Designing a minibinder for a soybean reverse transcriptase zinc-binding domain

How can a small helical protein cover a surface rich in tryptophan and leucine while also satisfying the arginines and amides among them? That was the problem posed by this site on the reverse transcriptase zinc-binding domain-containing protein from Glycine subgen. Soja. Every structure and binding outcome described here was computed rather than measured.

Target sequence: MEEDTEHLFFHCSKVIPLWWESLSWVNYVGPFPQNPKQHFLQHIHGVTQGVRRDRWRWWWLALTWSIWQQRNKIIFSDDTFDANKIMDDASFLLWTWLRNLEKDFNISYSHWSSNLRSGFVY

Starting binder, 91 residues in three helices: NEYYKRLKELLNNAPDIAVEYLEAESEEEKEKAFDEEVEVMVSLQMEYELQKAKKKGGLSKKEIKKLRKKIEKEGEENVKLLFEIMEKMFN

A model of the two together, with the target as the first chain:
């Protein structure tokens, strides 16, 4: 049943462009996929040369989590959709994870955030 | 440390379960992937909130139980949204 049109409108139509932008960050480093499912699977499985597999996989989760947090704020606190805030929050979250999980990662947040898309490729 | 170790495991599991959902051939497989992703998302949020609370003196057992119930409900909603997005994008 598709009875929550407001729910689908908010999350599907407003957040899918953020997913497309994210996928575009790794598009130029491998074969051109025919469809978005193939593109997503290619990078989740990490078969594309030149893509930092763990960073991209963790970005997918950071973006998902940040969408969740803003959805809760809009529903609970009457806030408005803010795509830039979602991306900024996901960027900071991923940076925090990389600082703790990736050996030799020592990039400042200022540098990371200014060059976000380049952080996913070699 | 134990937080860091758990975090890495959860971060690696979540995308693999999303693939299981996309590749599922039956409703039972989809339901299993849904339940597993909810548990991973809830675990991630719980680890985050507990780590944050530790800096402020921690939480009582009663507060942890209440927090987990809230996070479990929100996690089910988040994973439902995630899989709806993936279906709209990929199917």

Trial 1. Changing Tyr4 to His and Glu23 to Arg gave a large loss of predicted affinity. In the binder's first helix, Tyr4 had rested against target Asn100 and Leu101, while Glu23 only grazed target Leu41 and His45. The variant could not be placed reliably, so the cause remained open.

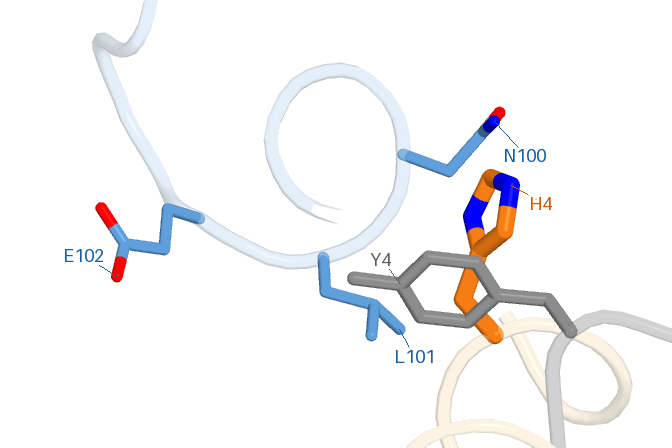
Tyr4 to His near target Asn100, Leu101 and Glu102, with the old side chain gray, the new one orange and target residues blue. In every panel, a dashed line is a polar contact in that particular model; some don't hold up in repeat predictions, and the text doesn't count them.

Trial 2. After Leu7 to Ala and Leu44 to Tyr, the modelled interface was plausibly far less stable. Binder Leu7 had covered target Leu101, and Leu44, in the second helix, had met target Leu61 and Trp65. No dependable complex emerged; shrinking one leucine may have left a gap, or enlarging the other caused crowding.

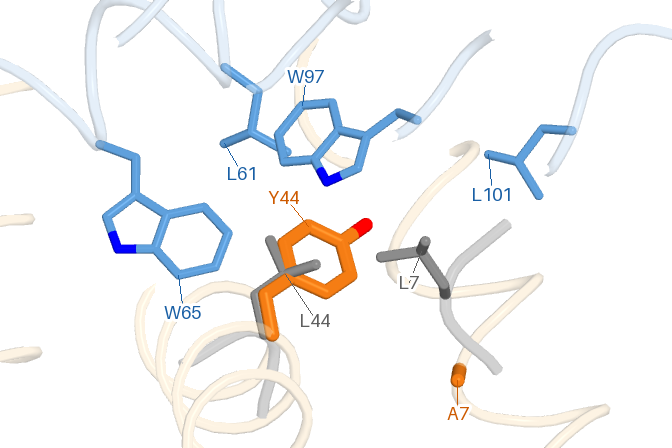
Leu44 to Tyr and Leu7 to Ala, overlaid on the earlier pose, with target Leu61, Trp65, Trp97 and Leu101.

Trial 3. The variant with Glu23 to Asp and Gln45 to Arg was expected to bind far less tightly than the running best. Binder Gln45 had lain against target Trp65 and hydrogen-bonded to it and Gln69. The new arrangement was uncertain, but arginine's side chain cannot accept hydrogen bonds as glutamine's does, which may have mattered.

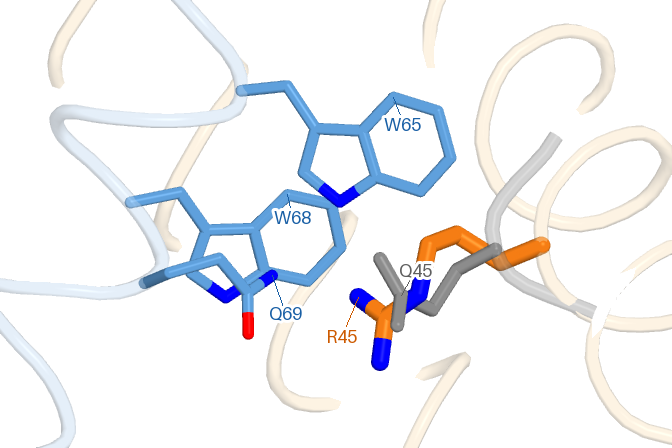
Gln45 to Arg, overlaid on the earlier pose, with target Trp65, Trp68 and Gln69.

Trial 4. Predicted affinity after Lys52 to Glu, Leu82 to Asn and Met86 to Tyr stood far below that of the running best. Of these binder residues, only Leu82, in the third helix, had made firm contact, with target Trp60 and Thr64. A polar amide may have suited that patch poorly, though no trustworthy structure confirmed this.

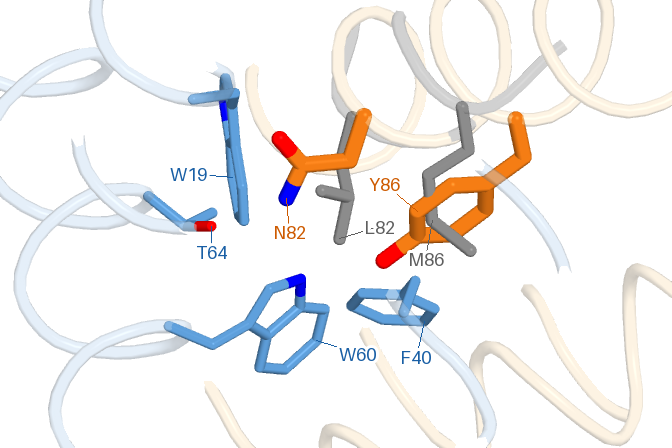
Leu82 to Asn and Met86 to Tyr, overlaid on the earlier pose, with target Trp19, Phe40, Trp60 and Thr64.

Trial 5. With Tyr4 to Ile, Pro15 to Glu and Asn78 to Ile, the binder appeared in prediction to bind much less tightly. Its Pro15 had nestled among target Ile44, Arg57 and Trp60, and its Asn78 against target Trp68. The variant's placement was unresolved; burying a charge where proline's compact ring had sat was one possible cost.

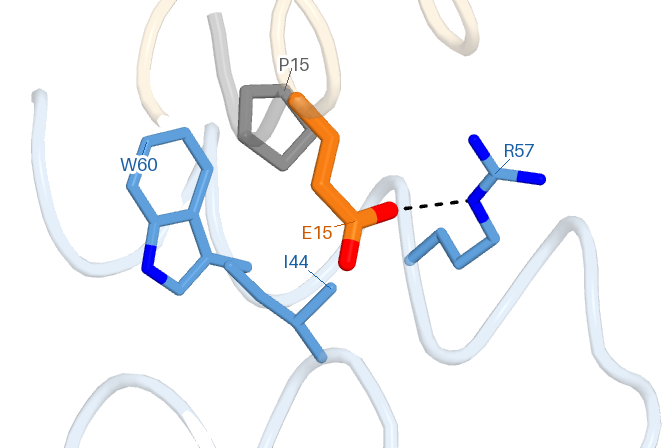
Pro15 to Glu with target Ile44, Arg57 and Trp60.

Trial 6. Tyr4 to Glu, Leu22 to Val and Glu74 to Arg brought a large loss of predicted affinity. Binder Glu4 only brushed tyrosine's former partners, and Arg74 lost glutamate's contact with target Trp68, although Val22 kept target Phe40 and added Lys37. The binder shifted, taking its Leu44 off target Leu61 and Trp65, which suggested that the damage spread beyond the edited positions.

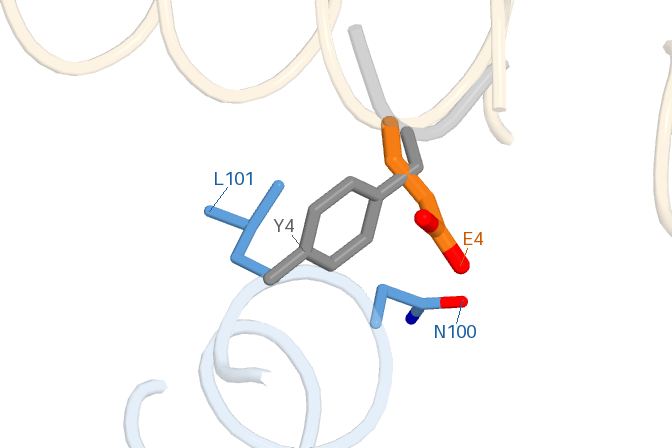
Tyr4 to Glu with target Asn100 and Leu101, the old binder overlaid on the new pose.

Trial 7. After Glu37 to Gln, Asn78 to Glu and Leu82 to Met, the computed interface was plausibly much less stable. Binder Glu37 had hardly reached target Trp60, whereas Asn78 and Leu82 had lain against target Trp68 and Trp60, respectively. With no credible model of the complex, the loss could not be traced to any one edit.

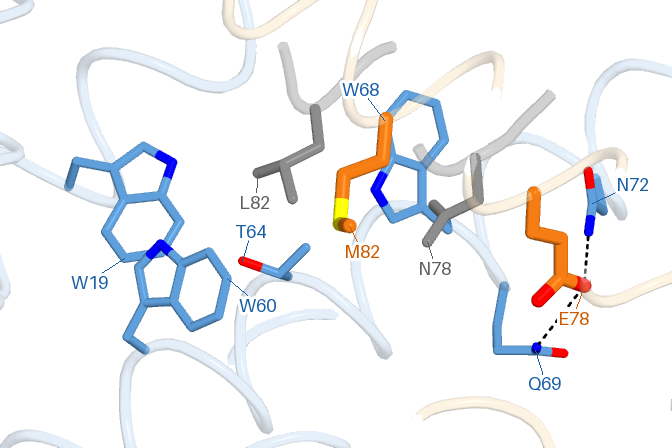
Leu82 to Met and Asn78 to Glu with target Trp19, Trp60, Thr64, Trp68, Gln69 and Asn72.

Trial 8. The variant with Leu22 to Gly, Glu77 to Asp and Ile85 to Leu was predicted to bind far less tightly than the running best. Binder Gly22 had no side chain to cover target Phe40, and the shorter Asp77 lost the salt bridge to target Arg71. Leu85 met target Cys12 instead of Val15 as the binder moved. Lost reach at positions 22 and 77 was a plausible explanation.

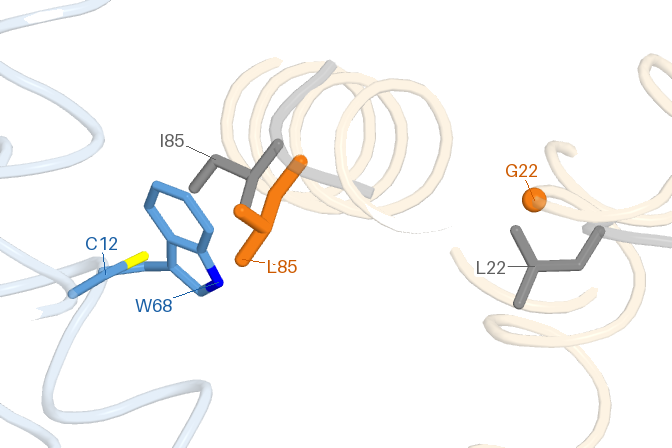
Ile85 to Leu and Leu22 to Gly with target Cys12 and Trp68, the old binder overlaid on the new pose.

Trial 9. Modelled affinity after Tyr4 to Met, Pro15 to Ala and Met89 to Ala stood far below that of the running best. Binder Met4 gave up target Leu101, and Ala15 gave up target Ile44 and Trp60. Ala89 retained target Ile16 but could not span to Trp19 and Trp20. Each edit uncovered nonpolar surface, so the cost was probably shared.

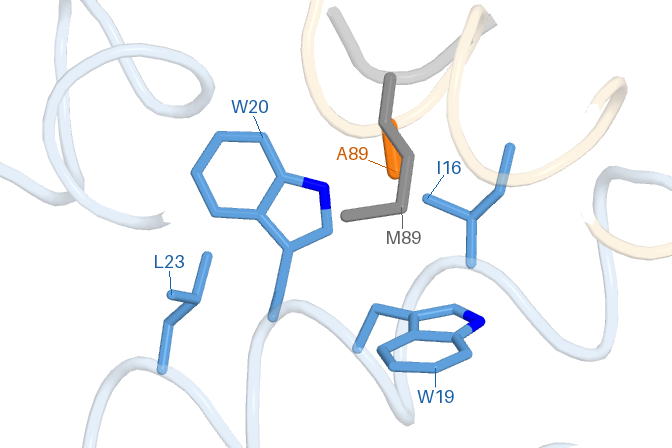
Met89 to Ala with target Ile16, Trp19, Trp20 and Leu23.

Trial 10. With Tyr4 to Leu and Leu11 to Gln, the binder was computed to hold the target much less tightly. Its Leu11 had filled a hydrophobic patch formed by target Trp58, Leu61 and Trp97. The variant found no convincing position, perhaps because glutamine's amide would have shed water there without adequate hydrogen bonds in return.

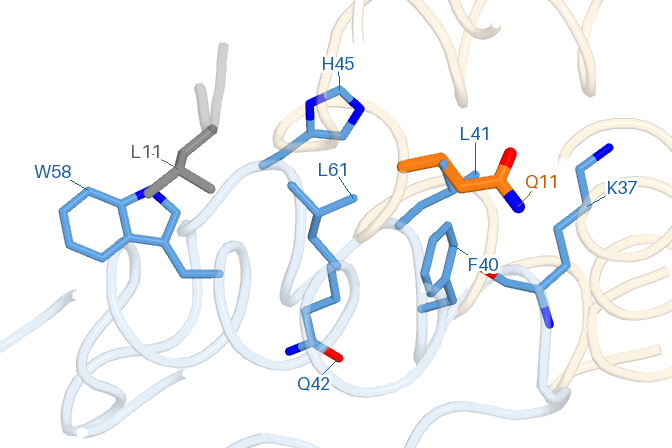
Leu11 to Gln, overlaid on the earlier pose, with target Lys37, Phe40, Leu41, Gln42, His45, Trp58 and Leu61.

Trial 11. Leu7 to Trp and Asn78 to Ile produced a large loss of predicted affinity. Both enlarged binder side chains that had already met the target, at its Leu101 and Trp68, respectively. The bound geometry was unclear, but earlier losses involving Ala7 and Glu78 hinted that fit mattered more here than hydrophobicity alone.

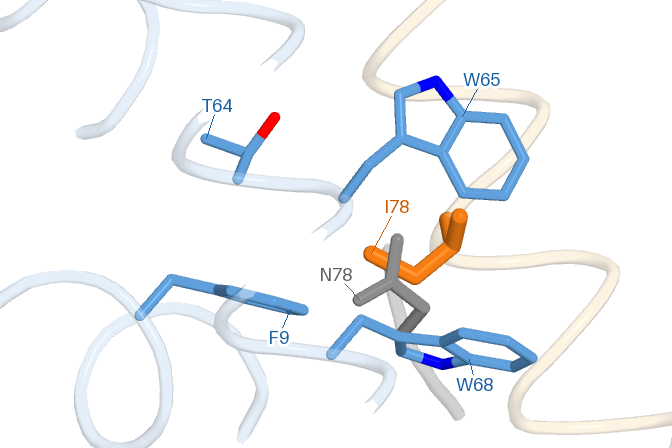
Asn78 to Ile with target Phe9, Thr64, Trp65 and Trp68.

Trial 12. After Glu9 to Asp, Val19 to Ala and Lys88 to Glu, the modelled interface was plausibly more stable. Binder position 9 stayed clear of the target. Ala19 only skimmed target Leu41, Ile44 and His45, which valine had pressed against, while binder Glu23 settled onto Leu41. Glu88 met target Ile16, where lysine had met Cys12. The smaller alanine may have let the helix seat better, but the contacts did not clearly explain the gain. All three edits were carried forward.

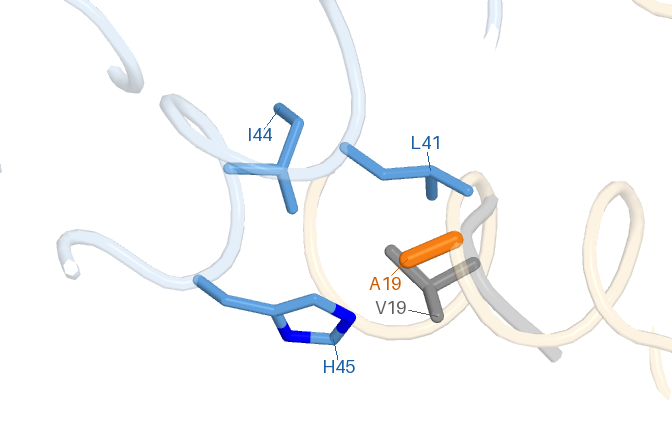
Val19 to Ala with target Leu41, Ile44 and His45.

Trial 13. The variant with Asp16 to Tyr, Leu82 to Met and Phe90 to Asp was expected to bind far less tightly than the running best. Binder Tyr16 traded a salt bridge with target Arg57 for hydrogen bonds to Arg57 and the Ile44 backbone, and Met82 lost target Trp68. Asp90 formed a salt bridge with target Lys37 but abandoned Pro36 and Phe40. The new polar contacts apparently did not repay what was surrendered.

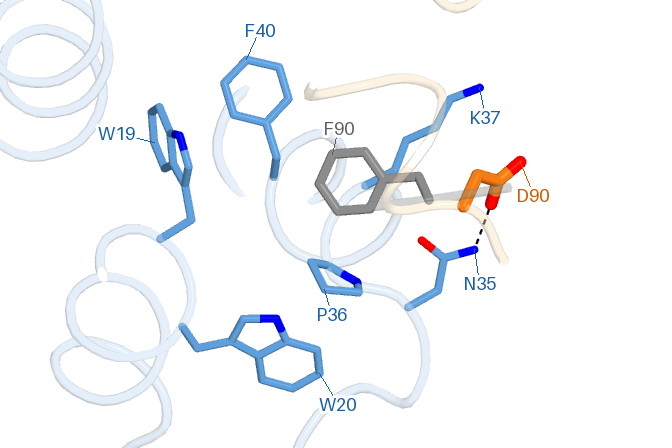
Phe90 to Asp with target Trp19, Trp20, Asn35, Pro36, Lys37 and Phe40.

Trial 14. Predicted affinity after Leu11 to Met and Ile85 to Thr stood above that of the running best. Binder Met11 kept target Trp58, Leu61 and Trp97 and also reached Leu101, plausibly because methionine is longer and more flexible yet still nonpolar. Thr85 sat on target Val15, whereas isoleucine had by then been touching Cys12. Binder Tyr4 gained target Trp97 but lost a hydrogen bond to Asn100, and binder Glu74 gained one to target Asn72. Both edits were kept, their separate contributions unknown.

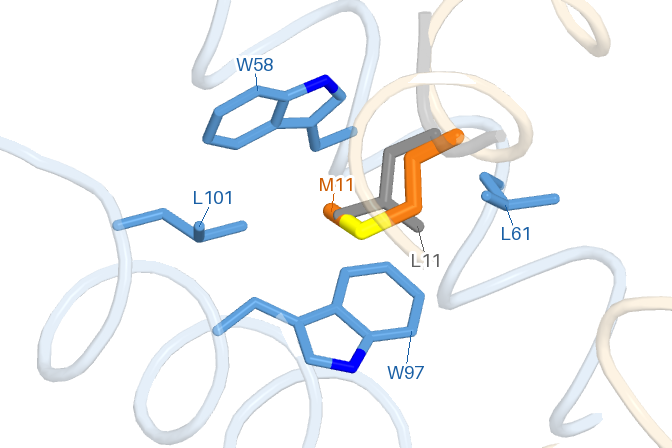
Leu11 to Met with target Trp58, Leu61, Trp97 and Leu101.

Trial 15. With Glu74 to Phe, Glu88 to Lys and Met89 to Ala, the binder appeared in prediction to bind much less tightly. No reliable complex was obtained. Binder Phe74 could not have kept the hydrogen bond to target Asn72, Lys88 reversed an adopted edit beside target Cys12 and Ile16, and Ala89 again removed the chain that had covered target Trp19 and Trp20.

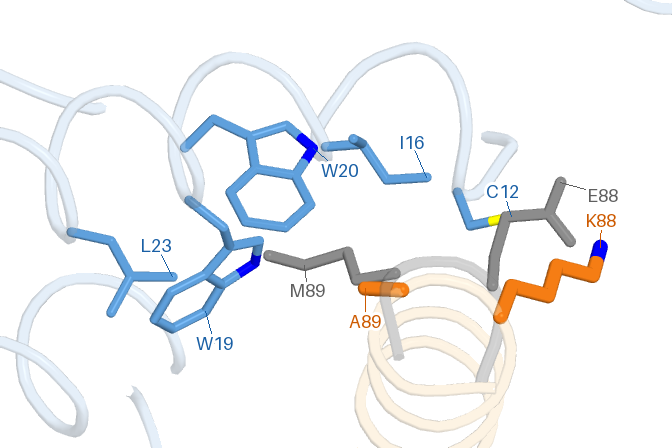
Met89 to Ala and Glu88 to Lys, overlaid on the earlier pose, with target Cys12, Ile16, Trp19, Trp20 and Leu23.

Trial 16. Tyr4 to Leu, Glu23 to Leu and Glu39 to Asp gave a loss of predicted affinity. Binder Leu4 kept target Asn100 and Leu101 but missed Trp97, and Leu23 kept target Leu41 but could not hydrogen-bond to His45. Position 39 made no lasting contact either way. New packing of binder Met41 against target Trp60 and Thr64 apparently did not compensate.

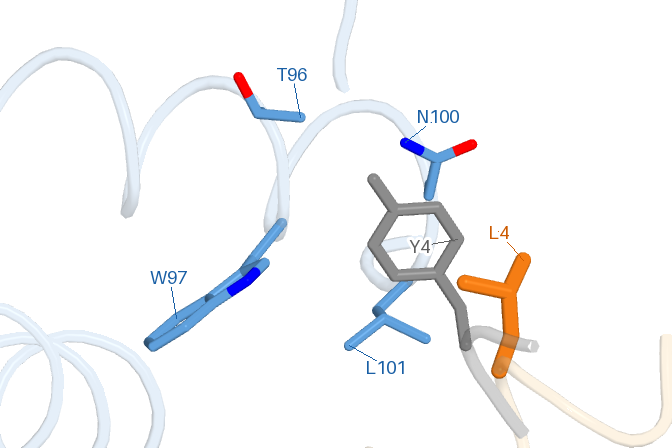
Tyr4 to Leu with target Thr96, Trp97, Asn100 and Leu101.

The best design overall came from trial 14 and carried Asp9, Met11, Ala19, Thr85 and Glu88. It was predicted to bind far better than the start, with a confidently modelled interface.

Final binder: NEYYKRLKDLMNNAPDIAAEYLEAESEEEKEKAFDEEVEVMVSLQMEYELQKAKKKGGLSKKEIKKLRKKIEKEGEENVKLLFETMEEMFN

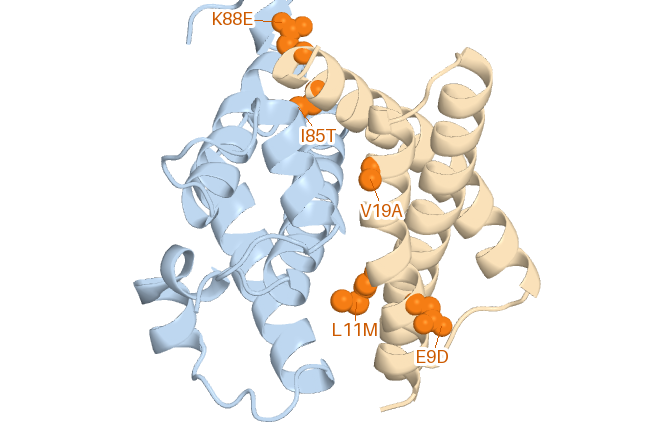
The final complex, with the target pale blue, the binder pale orange and side chains differing from the start as orange spheres.

Although no edit was tested alone, the predictions favored well-fitted nonpolar cover from all three binder helices. Tyr4 and Met11 covered the target's Trp97 and Leu101, Pro15 and Leu82 its Trp60, and Leu44 its Leu61 and Trp65. Leu22 and Phe90 covered its Phe40, while the long chain of Met89 reached its Trp19 and Trp20. Smaller side chains were acceptable at binder positions 19 and 85.

The favored polar contacts paired binder Asp16 and Glu77 with target Arg57 and Arg71, and binder Glu23, Gln45 and Glu74 with target His45, Gln69 and Asn72, respectively. The predictions argued against replacing binder Tyr4, Asn78 or Leu82, truncating positions 22 or 89, or putting polar groups at 11, 15 or 90.